Interviewer: The target is the polymerase beta nucleotidyltransferase domain-containing protein from Marinobacterium nitratireducens.

Target sequence: MSDQDRLLERIEQLAQKNDNITVLWLYGSRAKGTAQPESDYDLAVAFRRFPDDAWDRRLQPELLALEWADELGMPTSRLSVADINHIPLTLAHSIIRDGKVLLANDRLRLAREENRITSMWELDHEYHKRQFGDV

Starting nanobody, numbered sequentially along the chain: QVKLEESGGGLVQAGRSLRLSCAASEHTSSRNYAGWFRQAPGKERESVAVILVKSDVTSYADSVKGRFTISRDNAKKTLYLQMNSLKPEDTAVYYCAAIRIYPTITFSWGQGTQVTVSS

Here is the predicted structure of the unmutated complex.
């Protein structure tokens, strides 16, 4: 079992114990199979609950990443967590297209996020074409 | 209810250092994190440094890495921010916070202390 496989199992276990996590993705180089040993672990989460204040919501994934880096015994610079609901559309689209689902405690939520992001991306693409014409 | 009081702010020349302190009115063992945040005129409040209470693992904003250090003295119930090599862009009101994440993220904020860095 590779070091990556062992770390991903531990991450999945941490996510299973956290009732605020409904879906967990791996993305970036490790999902694409292009990672080096030193490469970051790029994770995305669909949270169940959000603070009302937008500023507080931006901290939620940061704090999760800090906690998990500590539990895993890794430098905080090597692990990132994205909130699938509060990231740029282009990143969200790449996660659902190229990422790997590590955990889906709520498969309906997974389907909703995939549909939402795909629909938004397609609508944004059509708007762009109307504003600037076809290539 | 934890009450937080910041101190140590002031006017300082660029390149100099300041140390901020944040005293808590009671133990913060029920909080998961503590941190320093800042808000410059016309900008949103941003995180500067966060520390995980159980293990003292830290995270820093890119703009302050290598210059600022967050630390705690549990016996004194005090959070510190050592700010070295200060720059004019560090000018802001600095806030400390104690943070609970369960059942939802909740902040206990201090009143803030002004740091002004002149060139």
């Amino acid at each position: 079992m590779s070091d990556q496989d062992r770390l991903l199992e531990r991450i999945e276990q941490l996510a299973q114990k956290n009732d605020n996590i409904t879906v967990l993705w791996l993305y970036g180089s490790r999902a694409k199979g292009t990672a080096q040993p030193e490469s970051d672990y790029d994770l995305a989460v669909a949270f169940r609950r959000f603070p009302d204040d937008a500023w507080d919501r931006r901290l939620q994934p940061e704090l999760l990443a800090l906690e998990w880096a500590d539990e895993l015994g890794m430098p905080t610079s090597r692990l990132s967590v994205a909130d699938i609901n509060h990231i740029p559309l282009t990143l969200a689209h790449s996660i659902i297209r190229d990422g790997k689902v590590l955990l889906a405690n709520d498969r309906l939520r997974l389907a909703r996020e995939e549909n939402r992001i795909t629909s938004m991306w397609e609508l944004d693409h059509e708007y762009h074409k109307r504003q600037f014409g076809d290539v | 209810q934890v009450k937080l009081e910041e101190s140590g702010g002031g006017l300082v020349q660029a390149g100099r250092s300041l140390r901020l302190s944040c005293a808590a009115s009671e133990h913060t063992s029920s909080r998961n994190y503590a941190g320093w945040f800042r808000q410059a005129p016309g900008k949103e409040r941003e995180s500067v440094a966060v520390i995980l209470v159980k293990s003292d693992v830290t995270s820093y904003a890119d703009s302050v890495k290598g210059r600022f250090t967050i630390s705690r003295d549990n016996a004194k119930k005090t959070l510190y921010l050592q700010m070295n090599s200060l720059k004019p862009e560090d000018t802001a009101v600095y806030y400390c916070a104690a943070i609970r994440i369960y059942p939802t993220i909740t902040f206990s904020w201090g009143q803030g202390t002004q740091v002004t860095v002149s060139s």

Designer: All structures and outcomes here are computed, not measured.

Interviewer: The binder's Ser55, in CDR2, hydrogen-bonds to the target's Asp70. Quick check on Ser55Thr: predicted gain, loss, or wash?

Designer: Loss. No reliable binding pose emerges. Threonine keeps the hydroxyl, so its extra methyl may be hard to accommodate.

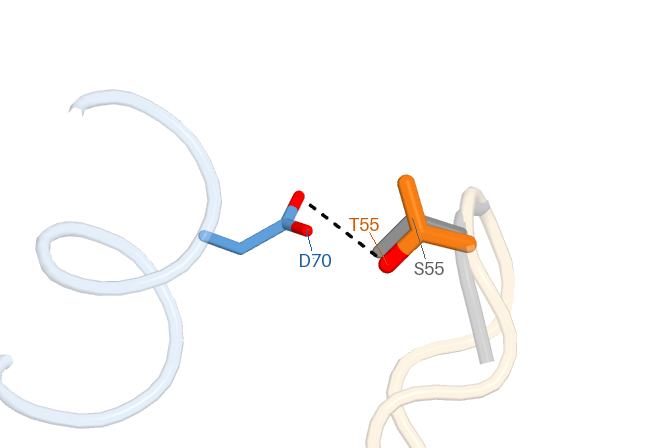
Ser55Thr beside the target's Asp70, with the old side chain gray, the new one orange and target residues blue. These views use one predicted model apiece and draw its polar contacts as dashes; the text goes by what most predictions agree on, which may be fewer bonds.

Interviewer: If I replace that same Asp70 partner through Ser55Lys, does predicted binding go down?

Designer: Yes, it drops, and the pose is again uncertain. A positive charge might seem to suit aspartate, but lysine is probably too long here.

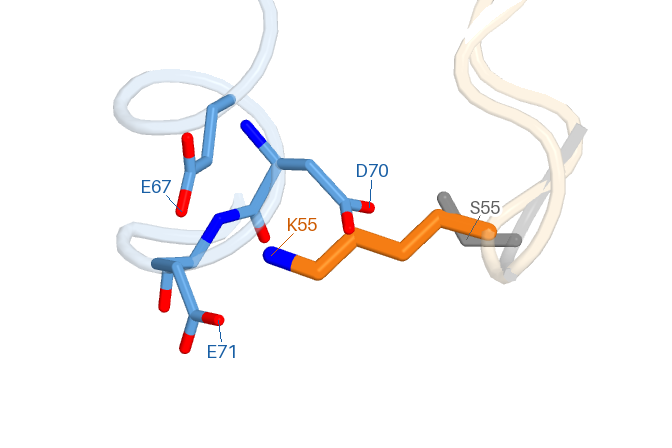
Ser55Lys laid onto the earlier design's pose, with the target's Glu67, Asp70 and Glu71.

Interviewer: Ile101 in the binder's CDR3 only grazes the target's Leu63 and Glu67. What would you anticipate from Ile101Thr?

Designer: A predicted improvement, making this the best design so far. Thr101 just brushes Leu63, while the binder's Val50 and Ile105 lose their packing against Leu66 and Pro51, respectively. The contacts don't explain the gain, though a polar residue may suit a position with so little to pack against.

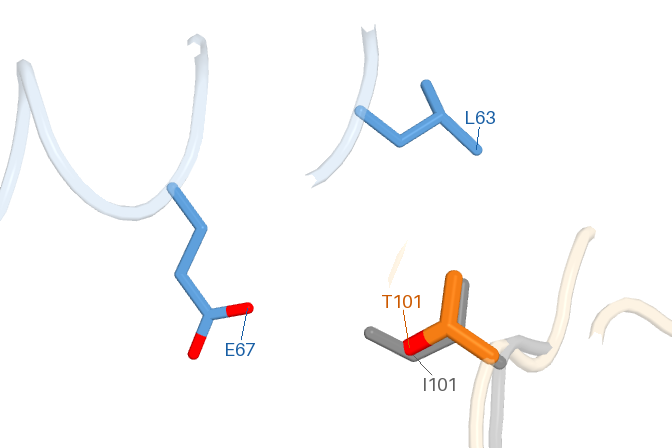
Ile101Thr with the target's Leu63 and Glu67.

Interviewer: We carry Thr101 forward. The binder's Lys54, in CDR2, forms a salt bridge with Glu71. What is the expected affinity change for Lys54Tyr?

Designer: A large decrease, with no dependable pose. Tyrosine has no positive charge to offer this acidic stretch of helix, which is the likely problem.

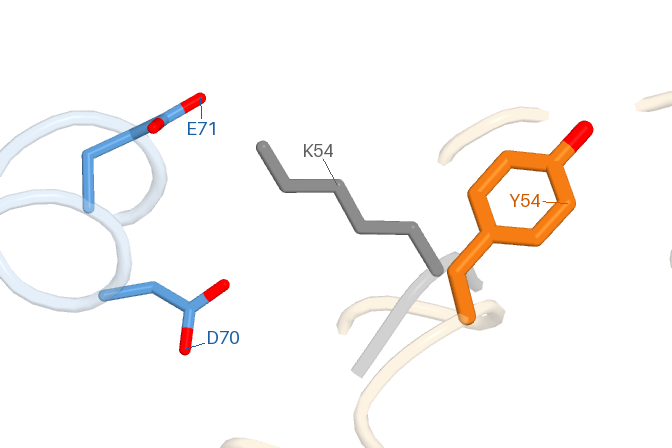
Lys54Tyr with the target's Asp70 and Glu71.

Interviewer: Back to the binder's Ser55 and its bond to Asp70. Ser55Arg: gain, loss, or wash in the prediction?

Designer: A heavy loss, and the binder finds no convincing placement. As with lysine, complementary charge apparently cannot make up for the extra size.

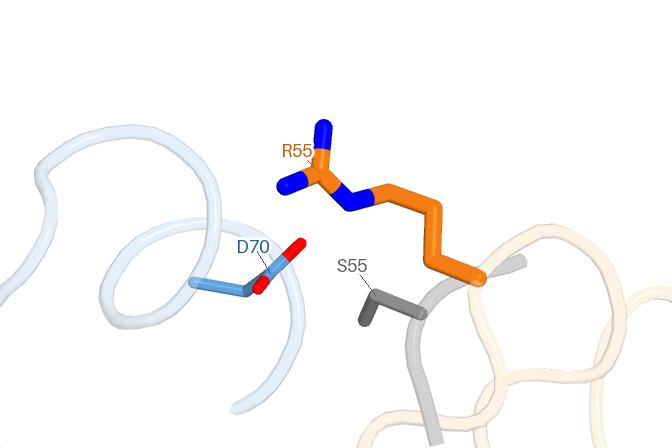
Ser55Arg with the target's Asp70.

Interviewer: If I introduce Lys54Leu at the binder residue that pairs with Glu71, does modelled binding go down?

Designer: Yes, sharply, leaving the pose unresolved. Leucine retains some of lysine's hydrocarbon character, so the charged tip seems to be what matters.

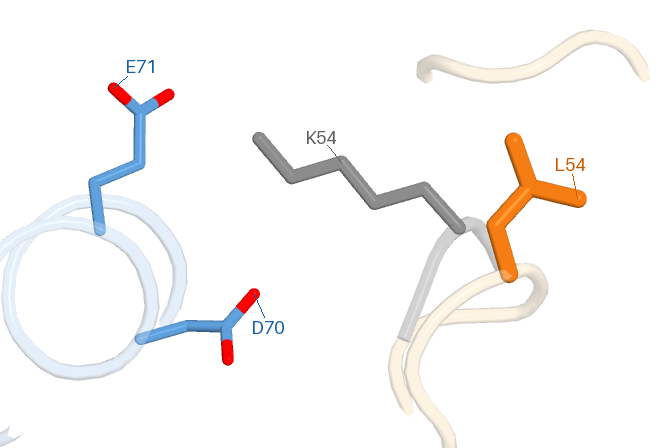
Lys54Leu with the target's Asp70 and Glu71.

Interviewer: The binder's Val57, also in CDR2, rests against Leu66 and Asp70. What outcome would you anticipate for Val57Gly?

Designer: A predicted decline. Glycine hardly reaches Asp70 and leaves Leu66. Elsewhere in the binder, Tyr33 and Leu52 pick up Glu67, and Val50 regains Leu66, but these apparently don't replace valine's packing.

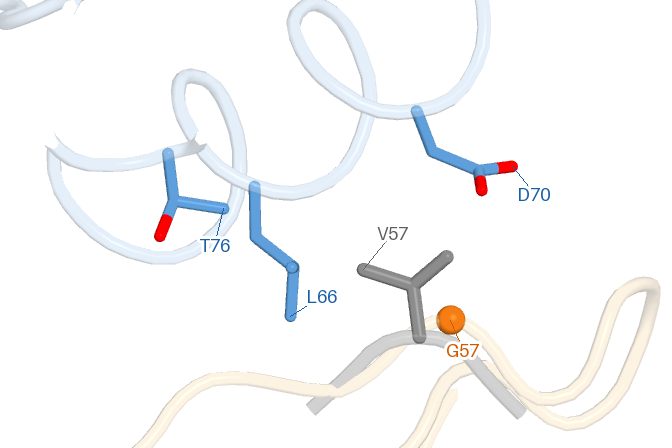
Val57Gly with the target's Leu66, Asp70 and Thr76.

Interviewer: What is the expected affinity change for Ser55Tyr, again at the binder's hydrogen bond to Asp70?

Designer: A large decrease, without a trustworthy pose. Tyrosine carries its hydroxyl at the end of a bulky ring. Every replacement tried here is bigger than serine, which suggests limited room.

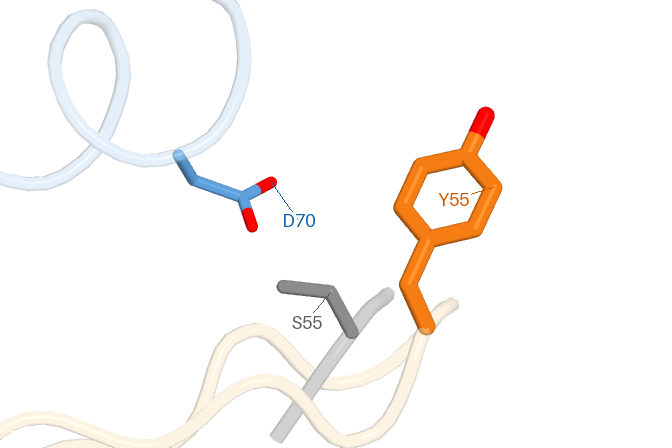
Ser55Tyr with the target's Asp70.

Interviewer: The binder's Tyr33, in CDR1, lies against Leu63 and Leu66 and hydrogen-bonds to the Leu63 backbone. Tyr33Ser: computed gain, loss, or wash?

Designer: Loss. Serine only skims Glu67, and the Lys54 salt bridge to Glu71 disappears. The binder's Asn32 and Leu52 gain contact with Glu67, and Val50 with Leu66, but the ring's coverage of the leucines is probably missed.

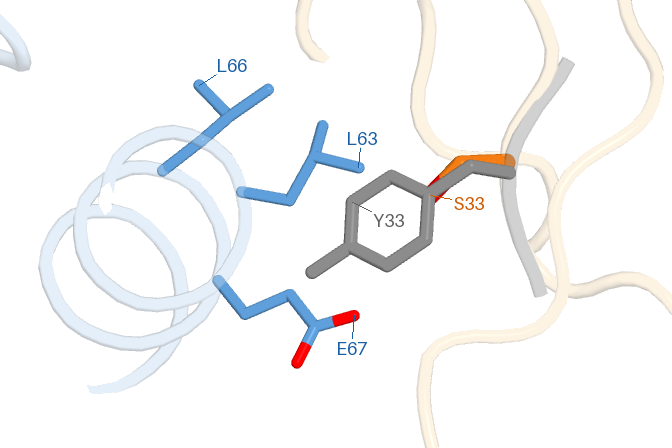
Tyr33Ser with the target's Leu63, Leu66 and Glu67.

Interviewer: In the binder, Val50 of CDR2 lightly touches Leu63 and Leu66, while Tyr102 of CDR3 packs against Asp19 and hydrogen-bonds to it. With Val50Phe and Tyr102Lys together, does predicted binding go down?

Designer: Yes, it drops. Phe50 presses against Glu62 and Leu63, while Lys102 makes no lasting contact. Losing the Asp19 interaction may contribute, but the effects of the two substitutions can't be separated.

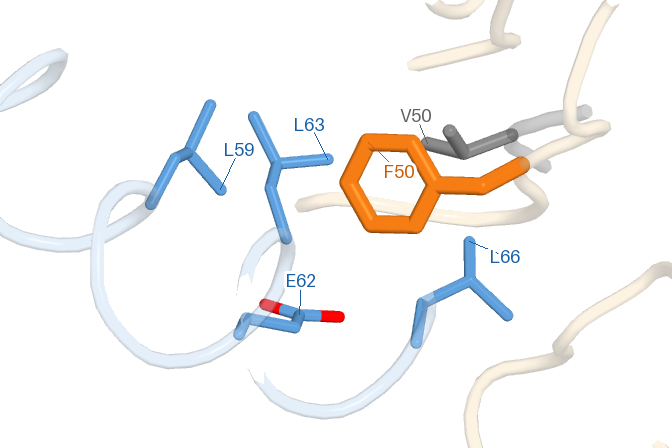
Val50Phe with the target's Leu59, Glu62, Leu63 and Leu66.

Interviewer: The binder's Pro103, in CDR3, sits against Arg49 and hydrogen-bonds to it through the backbone. What would you anticipate from Pro103Val?

Designer: A decline in the prediction. Valine keeps both interactions, but Tyr102 loses its bond to Asp19, and Ile105 trades Gln60 for Pro51. A branched side chain may favor a less suitable loop shape.

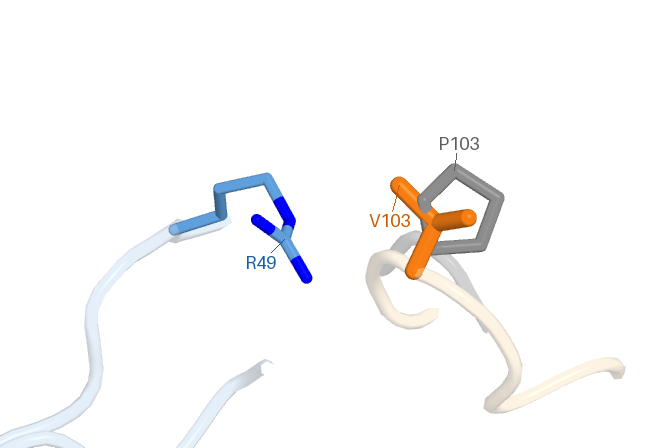
Pro103Val with the target's Arg49.

Interviewer: What affinity change is expected from Lys54Phe, at the binder's salt bridge to Glu71?

Designer: A large decrease, and no clear pose. Aromatic or aliphatic, each uncharged replacement fares badly, which points to the salt bridge as an anchor.

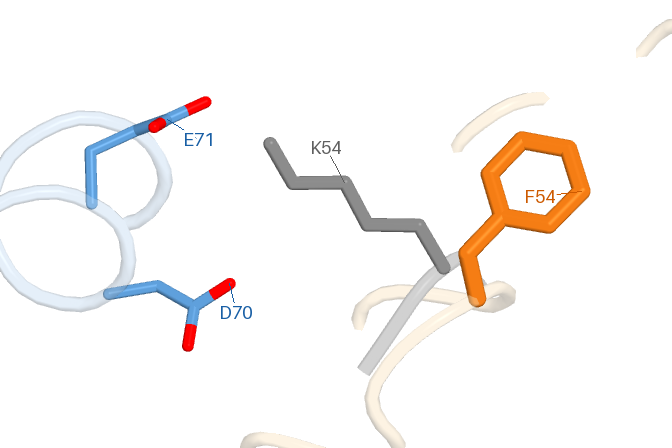
Lys54Phe with the target's Asp70 and Glu71.

Interviewer: The binder's Ser59, in CDR2, nestles against Leu66. Ser59Asn: predicted gain, loss, or wash?

Designer: Wash. Asparagine keeps the Leu66 contact, so a slightly larger polar group seems tolerated. The best design so far retains serine.

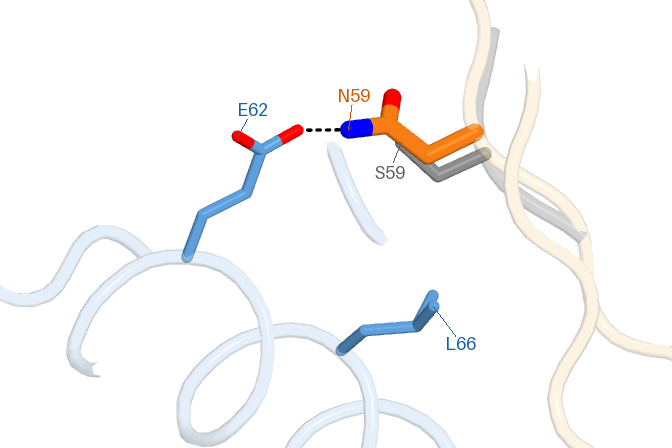
Ser59Asn with the target's Glu62 and Leu66.

Interviewer: If I introduce Pro103Gly, where the binder packs and bonds with Arg49, does modelled binding go down?

Designer: No, it goes up, giving a new best design so far. Glycine scarcely meets Arg49, and Tyr102 loses its Asp19 bond. However, the binder's Ile99 gains Leu63, and Ile105 moves from Leu59 and Gln60 to Arg49 and Phe50. Glycine's flexibility may allow a repacking that valine cannot.

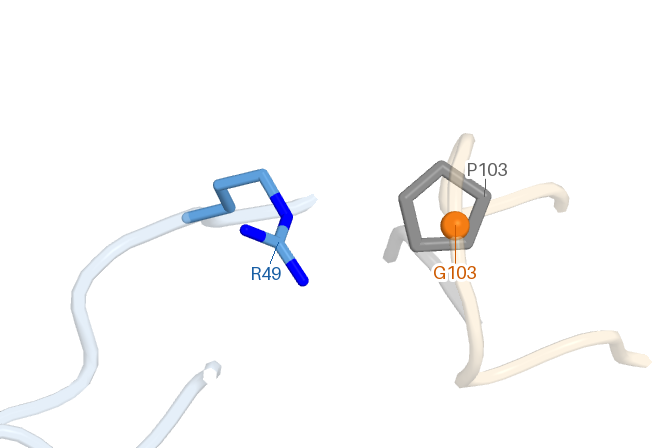
Pro103Gly with the target's Arg49.

Interviewer: We now carry Thr101 and Gly103. The binder's Ser59 still contacts Leu66. What would you anticipate from Ser59Gly?

Designer: A steep predicted decline. Glycine is almost out of reach of Leu66, and Ile105 loses the target's Phe50. Since asparagine is tolerated, the position seems to need a side chain against Leu66, though added backbone flexibility could also hurt.

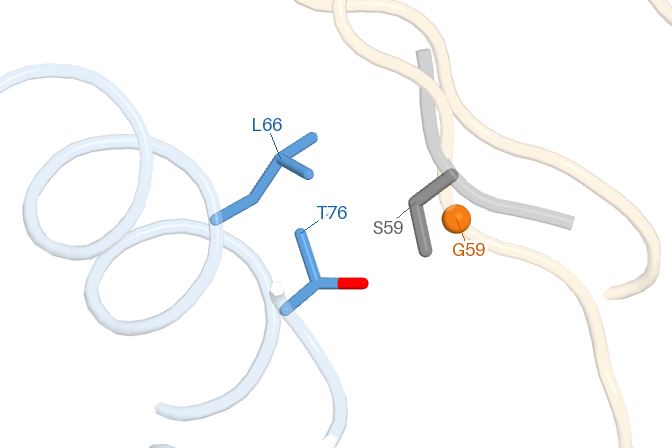
Ser59Gly with the target's Leu66 and Thr76.

Interviewer: The binder's Ile105, in CDR3, packs against the target loop at Arg49, Phe50 and Pro51. What is the expected affinity change for Ile105Val?

Designer: A large decrease. Valine contacts Pro51 and Gln60. The binder's Phe107 loses Pro51, and Trp109 loses a hydrogen bond to Asp56, although Tyr33 gains one to the Glu67 backbone. Isoleucine's extra carbon may help seat this whole stretch.

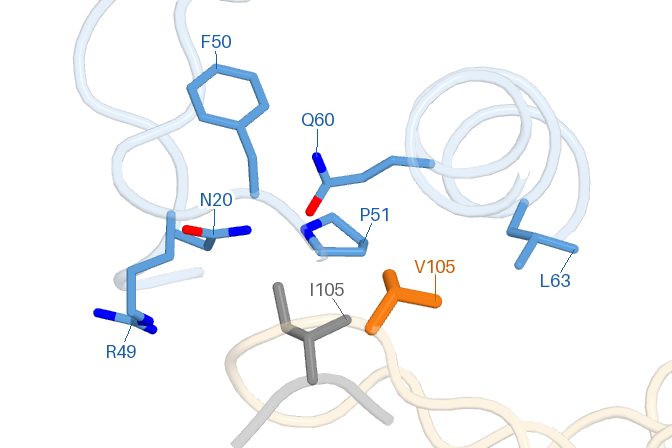
Ile105Val with the target's Asn20, Arg49, Phe50, Pro51, Gln60 and Leu63.

Interviewer: The binder's Tyr33 covers Leu63 and Leu66 and bonds to the Leu63 backbone, while Gly103 grazes Arg49. Tyr33Phe with Gly103Pro: predicted gain, loss, or wash?

Designer: Gain, and both are kept. Phe33 packs against Leu63, Leu66 and Glu67, and the restored Pro103 makes backbone hydrogen bonds to Asn20 and Arg49. Tyr102 bonds to Asp19 again and contacts Asn18, and Val50 meets Leu63. Ile105 gives up Arg49 and Phe50, and Phe107 gives up Pro51.

This step alone can't divide the credit. But the result differs only at position 33 from the earlier Ile101Thr design, which it also surpasses, suggesting that the ring serves better without its hydroxyl.

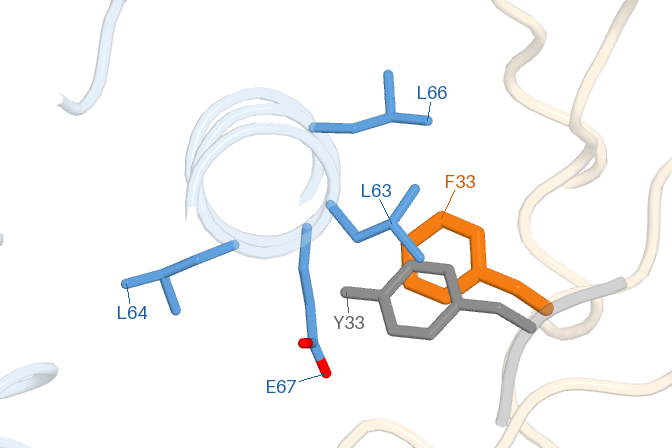
Tyr33Phe with the target's Leu63, Leu64, Leu66 and Glu67.

Interviewer: Which design is best overall?

Designer: That one, which differs from the start by Tyr33Phe and Ile101Thr. It is predicted to bind far better than the starting nanobody, with a confidently modelled interface.

Final sequence: QVKLEESGGGLVQAGRSLRLSCAASEHTSSRNFAGWFRQAPGKERESVAVILVKSDVTSYADSVKGRFTISRDNAKKTLYLQMNSLKPEDTAVYYCAAIRTYPTITFSWGQGTQVTVSS

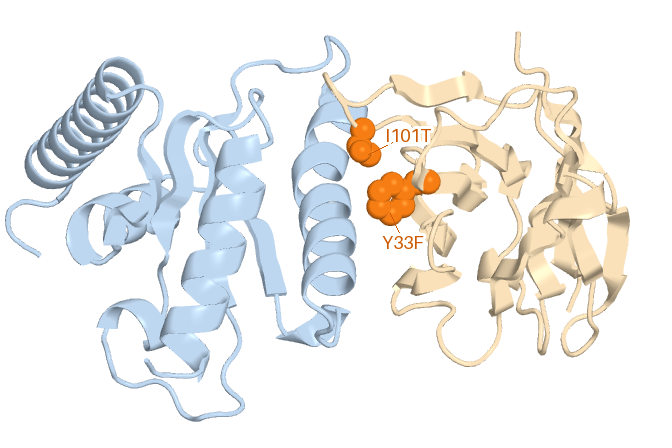
The whole final complex, with the target pale blue, the binder pale orange and the side chains that differ from the start as orange spheres.

Interviewer: What does this target want from a binder?

Designer: The predictions favor hydrophobic cover for its helical Leu63 and Leu66, with an aromatic ring at binder position 33, valine at 57 and a modest side chain at 59. At the acidic Asp70 and Glu71, they favor lysine at 54, which bridges to both in the final model, and a small serine at 55.

In CDR3, they favor threonine over isoleucine at 101, proline or glycine at 103 near Arg49, and isoleucine at 105 against Pro51. The binder's Phe37, Arg45, Phe107 and Trp109 pack around the target's Trp55, and Glu44 pairs with Arg58, though no substitution tests those positions.

The predictions argue against uncharged hydrophobic residues at 54, anything larger than serine at 55, valine at 103, and trimming the side chain to serine at 33, glycine at 57 or 59, or valine at 105.